# Nanobody substitutions against coenzyme PQQ synthesis protein D

The target is coenzyme PQQ synthesis protein D from Eubacteriales.

Target sequence: MKIKEGFILRKIAGEDIVVPIGNNIADFNGVIRLNESAGFLWKTLQEEISKEDLISSLIKEYEIDETLATKDVEGFLSILEEHKAIEGI

Starting nanobody, numbered sequentially along the chain: QVQLVESGGGLVQTGGSLRLSCAASGRTFSIFSMGWFRQAPGKEREFVSSIEISNGETFYANSVKGRFTISRDNAKNTVYLQMNSLKAEDTAVYYCAALEIYTNEDGRPEARTYWGQGTQVTVSS

The predicted pose of the binder on its target:
């Protein structure tokens, strides 16, 4: 799994948001908002990673249990998939 | 709202040049990026080029790299597409697009894409 080309992170109005560039601007609706943990996942997904390793990275970074980390990862991947921002899923 | 008006299309011979302009009006301070798409008859609309308004960063489709140059005049809220070494394959309607990022009524950023009406470019032998 990896973030597709043509999506960038910007800070706007005090929020970190993902915005499209290039071809992806044509059909984009809304923005992807990143809180602190979603920002960590976004940075980690800039390189190829498995879902299992992504969950493990979140557990290690925030010292949360596996159930919560799995839910947060799956929720974030669903948002990325909805916006067509992720490949290899 | 944002309005976009394209100009500069026309008929040109293969190997020739054209310069397209796209003037933005309305809520122009919230425009994040502007760019160009094109659509030939019977084909899907395709990306040509874009520019991020604040920092001038540019992006090009592979089919136009080295031949087309996008630029901006922020004082006029206008972007330009300099098209050189034109080929028959460049024949299309060229659409200006703008990505606006604005603050909604809840005080949070939202994104919206606006389109111009298009300008015809025809490249003939």
């Amino acid at each position: 799994m990896k973030i597709k080309e043509g999506f960038i992170l910007r800070k706007i109005a005090g929020e970190d948001i993902v915005v499209p560039i290039g071809n992806n601007i044509a059909d984009f609706n809304g923005v992807i908002r990143l809180n602190e943990s979603a920002g960590f996942l976004w940075k980690t997904l800039q390189e190829e990673i498995s879902k299992e390793d992504l969950i493990s990275s979140l557990i290690k970074e925030y010292e949360i249990d596996e159930t919560l980390a799995t839910k947060d990862v799956e929720g974030f991947l669903s948002i990325l998939e909805e916006h067509k921002a992720i490949e290899g899923i | 709202q944002v309005q976009l008006v394209e100009s500069g299309g026309g008929l040109v011979q293969t190997g020739g040049s054209l310069r397209l302009s796209c003037a933005a009006s309305g809520r122009t301070f919230s425009i994040f990026s502007m760019g160009w798409f094109r659509q030939a008859p019977g084909k899907e609309r395709e990306f040509v080029s874009s520019i991020e308004i604040s920092n001038g960063e540019t992006f090009y489709a592979n089919s136009v790299k080295g031949r087309f140059t996008i630029s901006r005049d922020n004082a006029k809220n206008t972007v330009y597409l300099q098209m050189n070494s034109l080929k028959a394959e460049d024949t299309a309607v060229y659409y200006c697009a703008a990505l606006e990022i604005y603050t909604n009524e809840d005080g949070r950023p939202e994104a919206r894409t606006y389109w111009g009406q298009g300008t015809q470019v025809t490249v003939s032998s």

All structures and binding effects described here are computed predictions, and none has been measured.

1. The binder substitution I101T alters a CDR3 residue that rests on target Ile12 and Val19. Computed binding is essentially unchanged, so the starting design remains the current lead. Threonine keeps Ile12 but loses Val19, a contact that appears dispensable here.

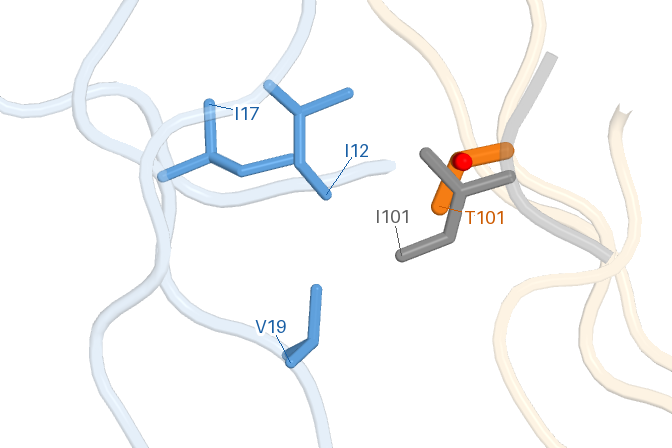
I101T beside target Ile12, Ile17 and Val19, with the old side chain gray, the new one orange and target residues blue. These views use one predicted model apiece and draw its polar contacts as dashes; some don't hold up in repeat predictions, and the text doesn't count them.

2. S50N replaces a CDR2 serine that grazes target Gly22. Computed binding holds level, and the current lead stays. The longer asparagine reaches target Ile25, but a polar amide probably gains little against a hydrocarbon side chain.

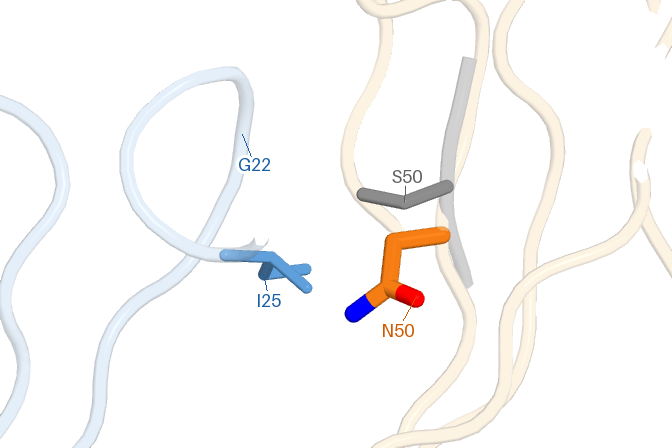
S50N with target Gly22 and Ile25.

3. S50K changes the same serine, while L99F replaces a CDR3 leucine lying against target Pro20. Computed binding drops sharply, and both are discarded. Neither new residue can be placed reliably. A buried charge or an oversized ring could be responsible, but the variant does not separate them.

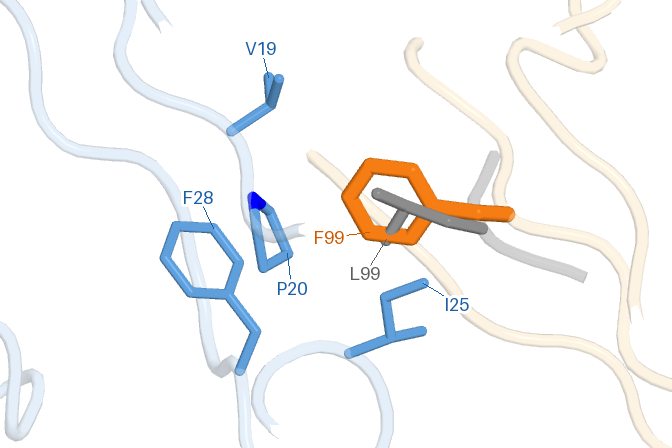
L99F with target Val19, Pro20, Ile25 and Phe28.

4. S50T and I101Y revisit the serine near target Gly22 and the isoleucine on target Ile12 and Val19. The pair lowers computed binding and is dropped. Threonine meets target Ile25, while tyrosine keeps the old partners, adds target Ile17 and hydrogen-bonds to the backbone of target Val18. These added contacts do not explain the decline.

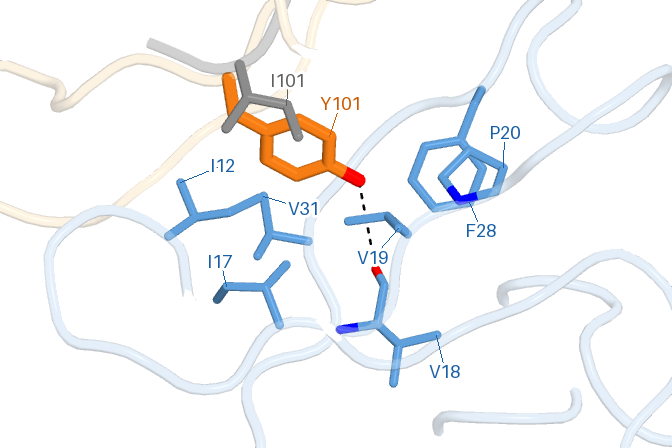
I101Y with target Ile12, Ile17, Val18 and Val19.

5. F32I replaces a CDR1 ring covering target Arg10, Ile12 and Val19. P109Y replaces a CDR3 proline that touches target Glu15 and Ile17 and forms a backbone hydrogen bond to target Arg33. Computed binding goes down, and neither is kept. Ile32 retains only Val19; Tyr109 adds target Val31 but loses the hydrogen bond. Either loss could matter.

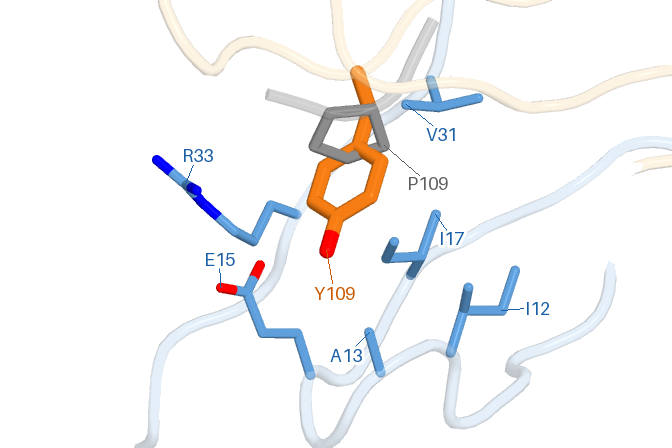
P109Y near target Glu15, Ile17, Val31 and Arg33, with the old binder laid onto the new pose.

6. A111P changes a CDR3 alanine in contact with target Phe28. With computed binding about the same, alanine stays. Proline extends the contact to target Gly30 and Val31, so there seems to be room for its ring, though little reward.

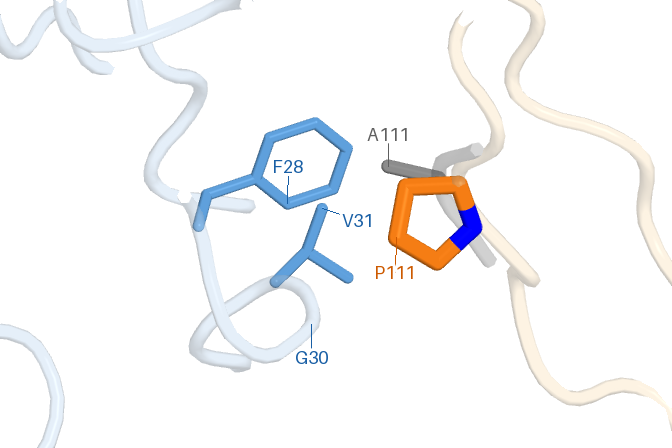
A111P with target Phe28, Gly30 and Val31.

7. E52W removes a CDR2 glutamate salt-bridged to target Arg10, and P109H replaces the proline at target Glu15, Ile17 and Arg33. Computed binding falls, leaving the current lead in place. Tryptophan spreads over target Ile8, Arg10, Val19 and Ile21, while histidine hydrogen-bonds to Glu15. These gains may not repay the lost salt bridge and backbone bond to Arg33.

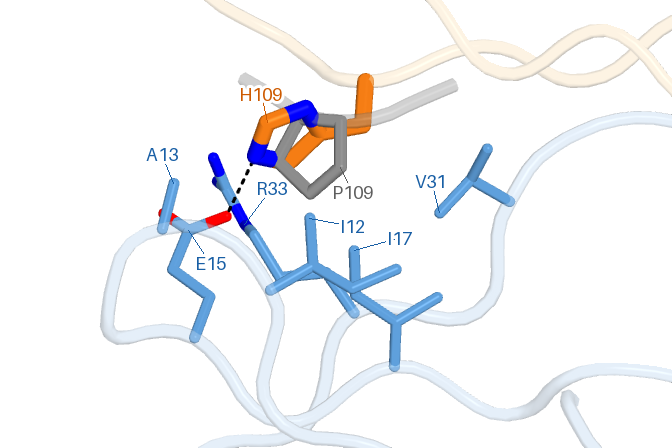
P109H with target Glu15, Ile17, Val31 and Arg33.

8. L99E puts an acid in place of the leucine on target Pro20. Computed binding goes down, and leucine is retained. The glutamate's position is uncertain, but a carboxylate would plausibly be costly to bury against this nonpolar surface.

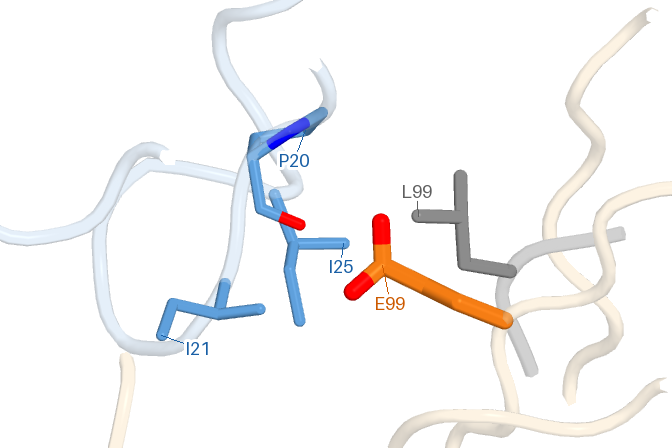
L99E with target Pro20, Ile21 and Ile25.

9. E100D shortens a CDR3 residue with no stable target contact, and P109V replaces the proline at target Glu15, Ile17 and Arg33. Computed binding goes up, and this variant becomes the current lead. Asp100 also lacks a partner. Val109 lies against target Ile17 and Val31 and preserves the backbone bond to Arg33. That compact hydrophobic fit is a plausible cause, although neither substitution is tested alone.

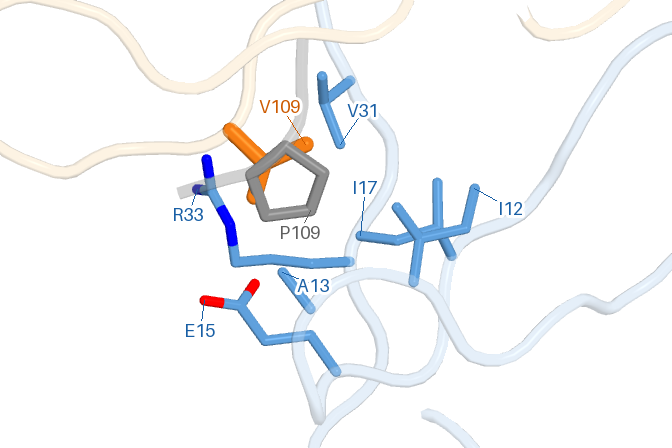
P109V with target Glu15, Ile17, Val31 and Arg33.

10. N55Q lengthens a CDR2 asparagine that skims target Arg10, and L99M changes the leucine on target Pro20. The variant lowers computed binding and is set aside. Gln55 finds no lasting partner, while Met99 keeps Pro20. Backbone hydrogen bonds from binder Phe47 to target Asn23 and binder Ala111 to target Gly30 disappear, suggesting a shifted fit.

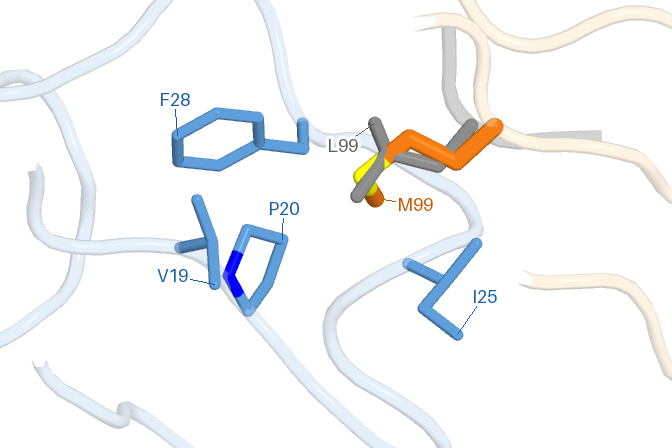
L99M with target Val19, Pro20, Ile25 and Phe28.

11. L99H again changes the leucine on target Pro20, alongside R108K at a CDR3 arginine that now only brushes target Arg33. Computed binding declines, so both are dropped. The new residues keep those contacts, but binder Ala111 loses target Phe28 and Gly30. Histidine may be too polar or too rigid for the leucine's site.

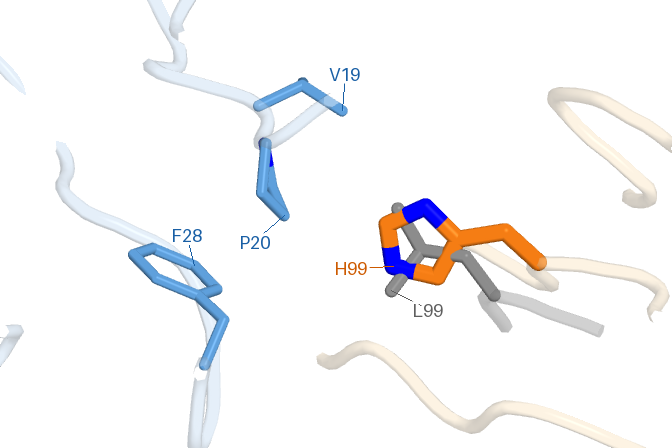
L99H with target Val19, Pro20 and Phe28.

12. N55D alters the asparagine near target Arg10, and Y102V replaces a CDR3 tyrosine with no consistent target contact. Down goes computed binding, and the current lead stands. Neither new residue engages the target, yet binder Val109 and Thr113 lose hydrogen bonds to target Arg33 and Phe28, respectively. An indirect change in loop shape is possible.

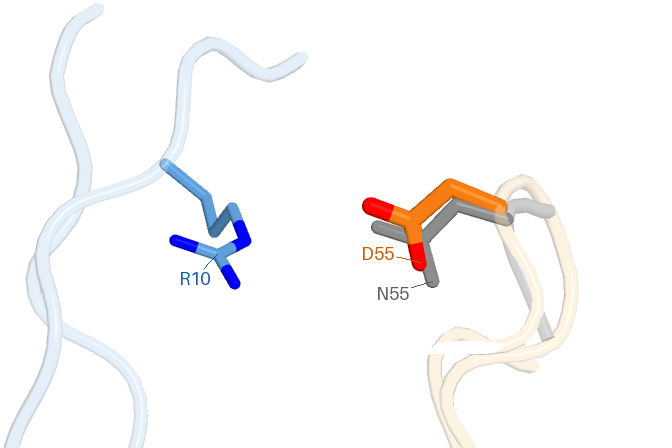
N55D with target Arg10.

13. R108K returns at the arginine beside target Arg33, now with A111L at the alanine that touches target Phe28 and hydrogen-bonds to target Gly30. Computed binding stays level, and neither is adopted. Lysine remains peripheral. Leucine contacts target Pro20, Phe28 and Val31 but gives up the Gly30 bond, so gains and losses may cancel.

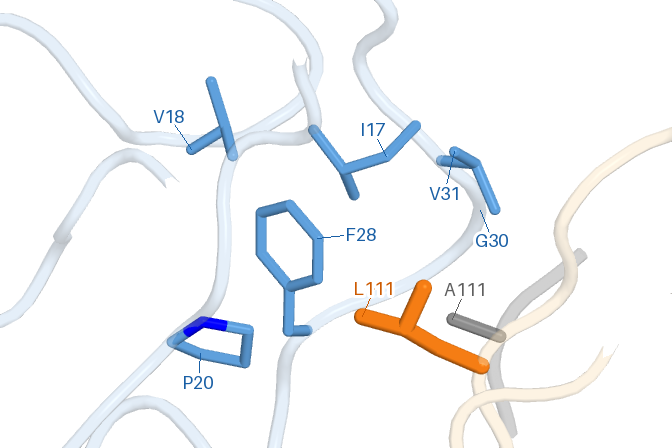
A111L with target Pro20, Phe28, Gly30 and Val31.

14. F29S replaces a CDR1 phenylalanine that has no regular contact with the target. Computed binding rises, and Ser29 joins the current lead. Serine makes no steady contact either. Binder Glu52 gains packing against target Arg10 and binder Leu99 against target Phe28, while backbone bonds to target Gly30 and Phe28 vanish. The benefit is presumably indirect; the contacts do not settle its cause.

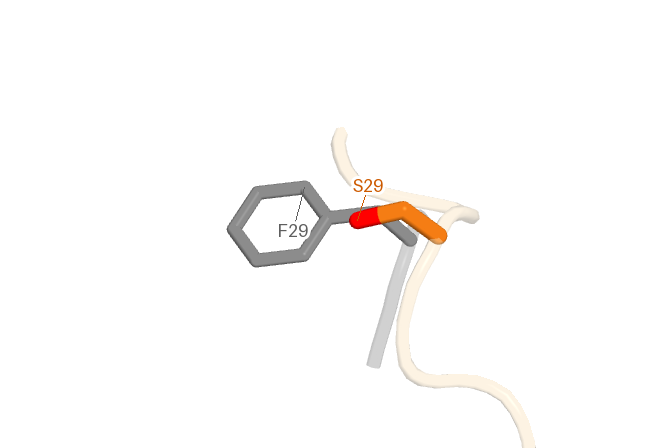
F29S, with no target residue close enough to be drawn.

15. F32W enlarges the ring on target Arg10, Ile12 and Val19, while E52D shortens the glutamate paired with Arg10. Computed binding falls steeply, and both are rejected. Tryptophan keeps the ring's partners, but aspartate merely grazes target Ile21, and binder Glu57 also loses its salt bridge to Arg10. Disrupted charge pairing is a likely contributor, whichever substitution triggers it.

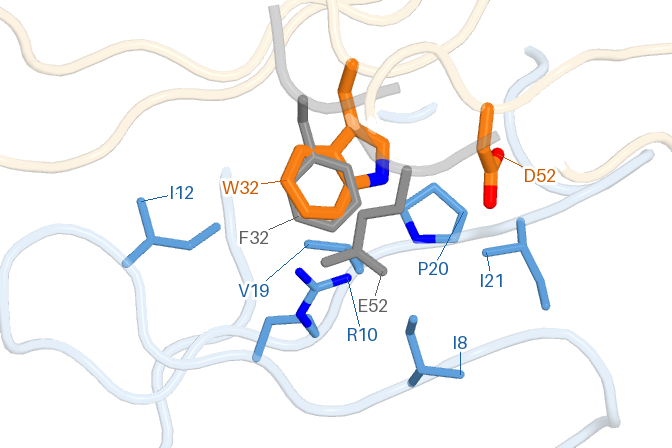
F32W and E52D with target Arg10, Ile12, Val19 and Ile21.

16. F32S removes that same ring, and V109F enlarges the valine that touches target Ile17 and bonds to target Arg33. A large drop in computed binding rules out the pair. Serine only skims target Arg10. Phe109 covers target Ile12, Glu15, Ile17 and Val31 but, like tyrosine and histidine before it, loses the backbone bond. Rings here may displace the main chain.

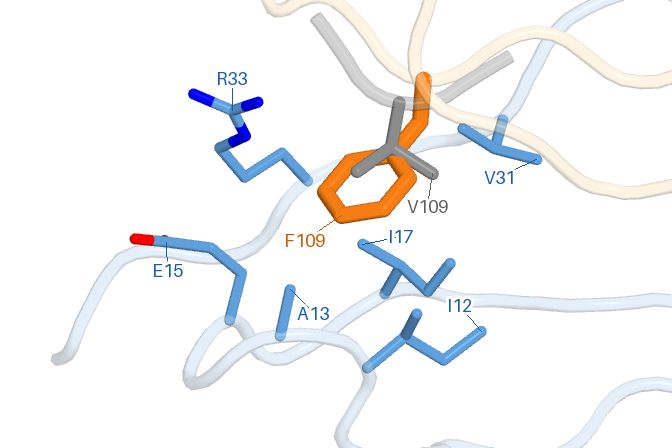
V109F with target Ile12, Glu15, Ile17, Val31 and Arg33.

17. N55D is paired with R108L, changing residues that lightly touch target Arg10 and Arg33, respectively. Computed binding goes down, and the current lead is unchanged. Aspartate forms no salt bridge, and leucine remains marginal at Arg33. These small differences offer no clear explanation.

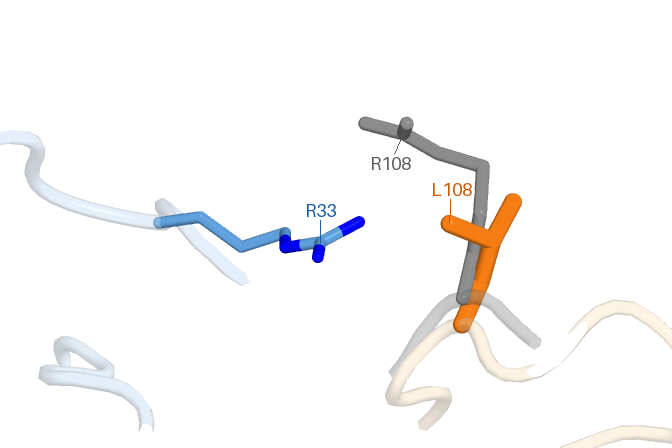
R108L with target Arg33.

18. F59R replaces a CDR2 phenylalanine on target Ile21, and T113L replaces a CDR3 threonine hydrogen-bonded to the backbone of target Ile25. Computed binding goes up, and both enter the current lead. Arg59 keeps Ile21, despite bringing positive charge near target Arg10. Leu113 settles against target Ile25 and Phe28, and binder Ala111 gains target Val31. Better hydrophobic packing may explain the rise, but the substitutions' effects are not separated.

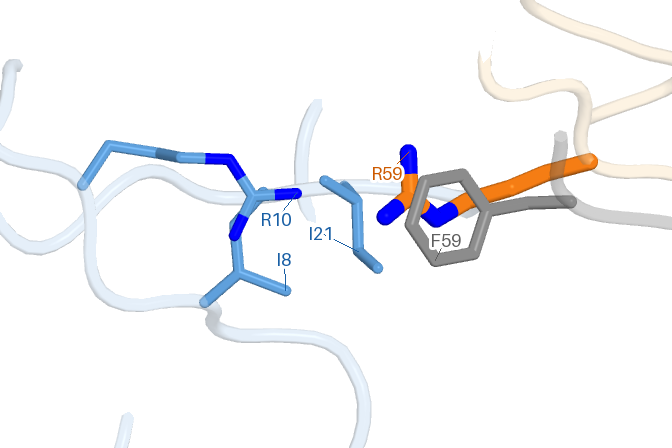
F59R with target Ile8, Arg10 and Ile21.

19. F32V shrinks the ring that now spans target Ile8, Arg10, Ile12 and Val19. Computed binding plunges, so phenylalanine stays. Valine holds no steady contact, and both the binder Glu57 salt bridge to target Arg10 and the binder Phe47 backbone bond to target Asn23 disappear. This lone substitution suggests that the ring anchors the wider interface.

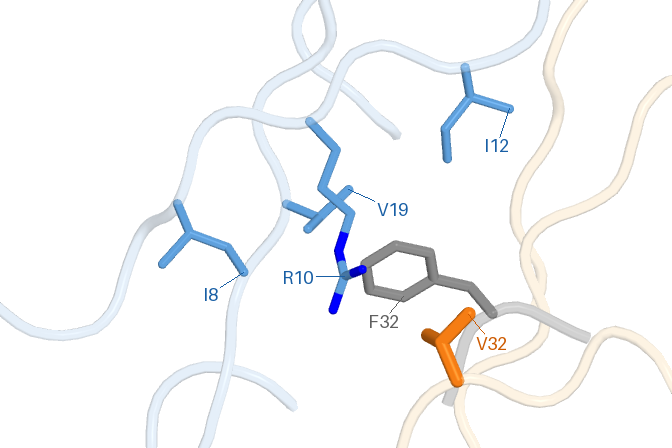
F32V with target Ile8, Arg10, Ile12 and Val19.

The best design is variant 18, which carries F29S, F59R, E100D, P109V and T113L. Its computed binding is far above that of the start, and its interface is predicted with confidence.

Final sequence: QVQLVESGGGLVQTGGSLRLSCAASGRTSSIFSMGWFRQAPGKEREFVSSIEISNGETRYANSVKGRFTISRDNAKNTVYLQMNSLKAEDTAVYYCAALDIYTNEDGRVEARLYWGQGTQVTVSS

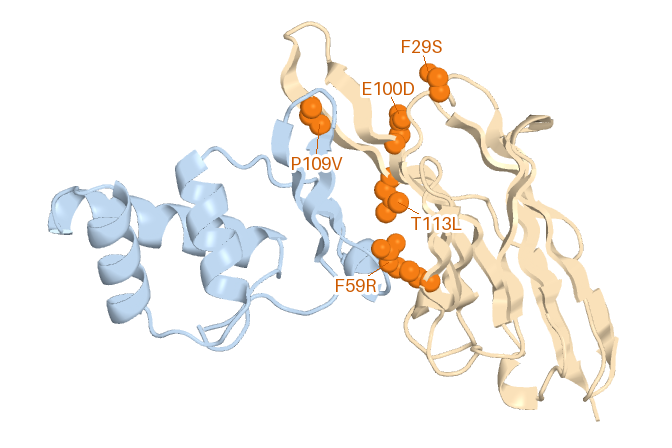
The whole final complex, with the target pale blue, the binder pale orange and side chains that differ from the start as orange spheres.

The predictions favor a binder that covers the target's hydrophobic strands while pairing acids with its Arg10. Binder Phe32 supplies an aromatic anchor over target Ile8, Arg10, Ile12 and Val19, and binder Glu52 and Glu57 supply the salt bridges. In CDR3, the favored side chains are aliphatic: Leu99, Ala111 and Leu113 around target Phe28, Ile101 on target Ile12 and Val19, and Val109 on target Ile17 with its backbone bonded to target Arg33. Framework residues Phe37 and Phe47 meet target Ile25 and Gly22–Asn23, respectively. Away from the interface, serine is preferred to phenylalanine at binder position 29.

The predictions argue most directly against shrinking binder Phe32 or placing an acid at position 99. Variants that replace binder Glu52 or Asn55, or put an aromatic ring at 99 or 109, also lower computed binding, though always alongside another substitution. Extra contacts alone, as at positions 50 and 111, bring no predicted gain.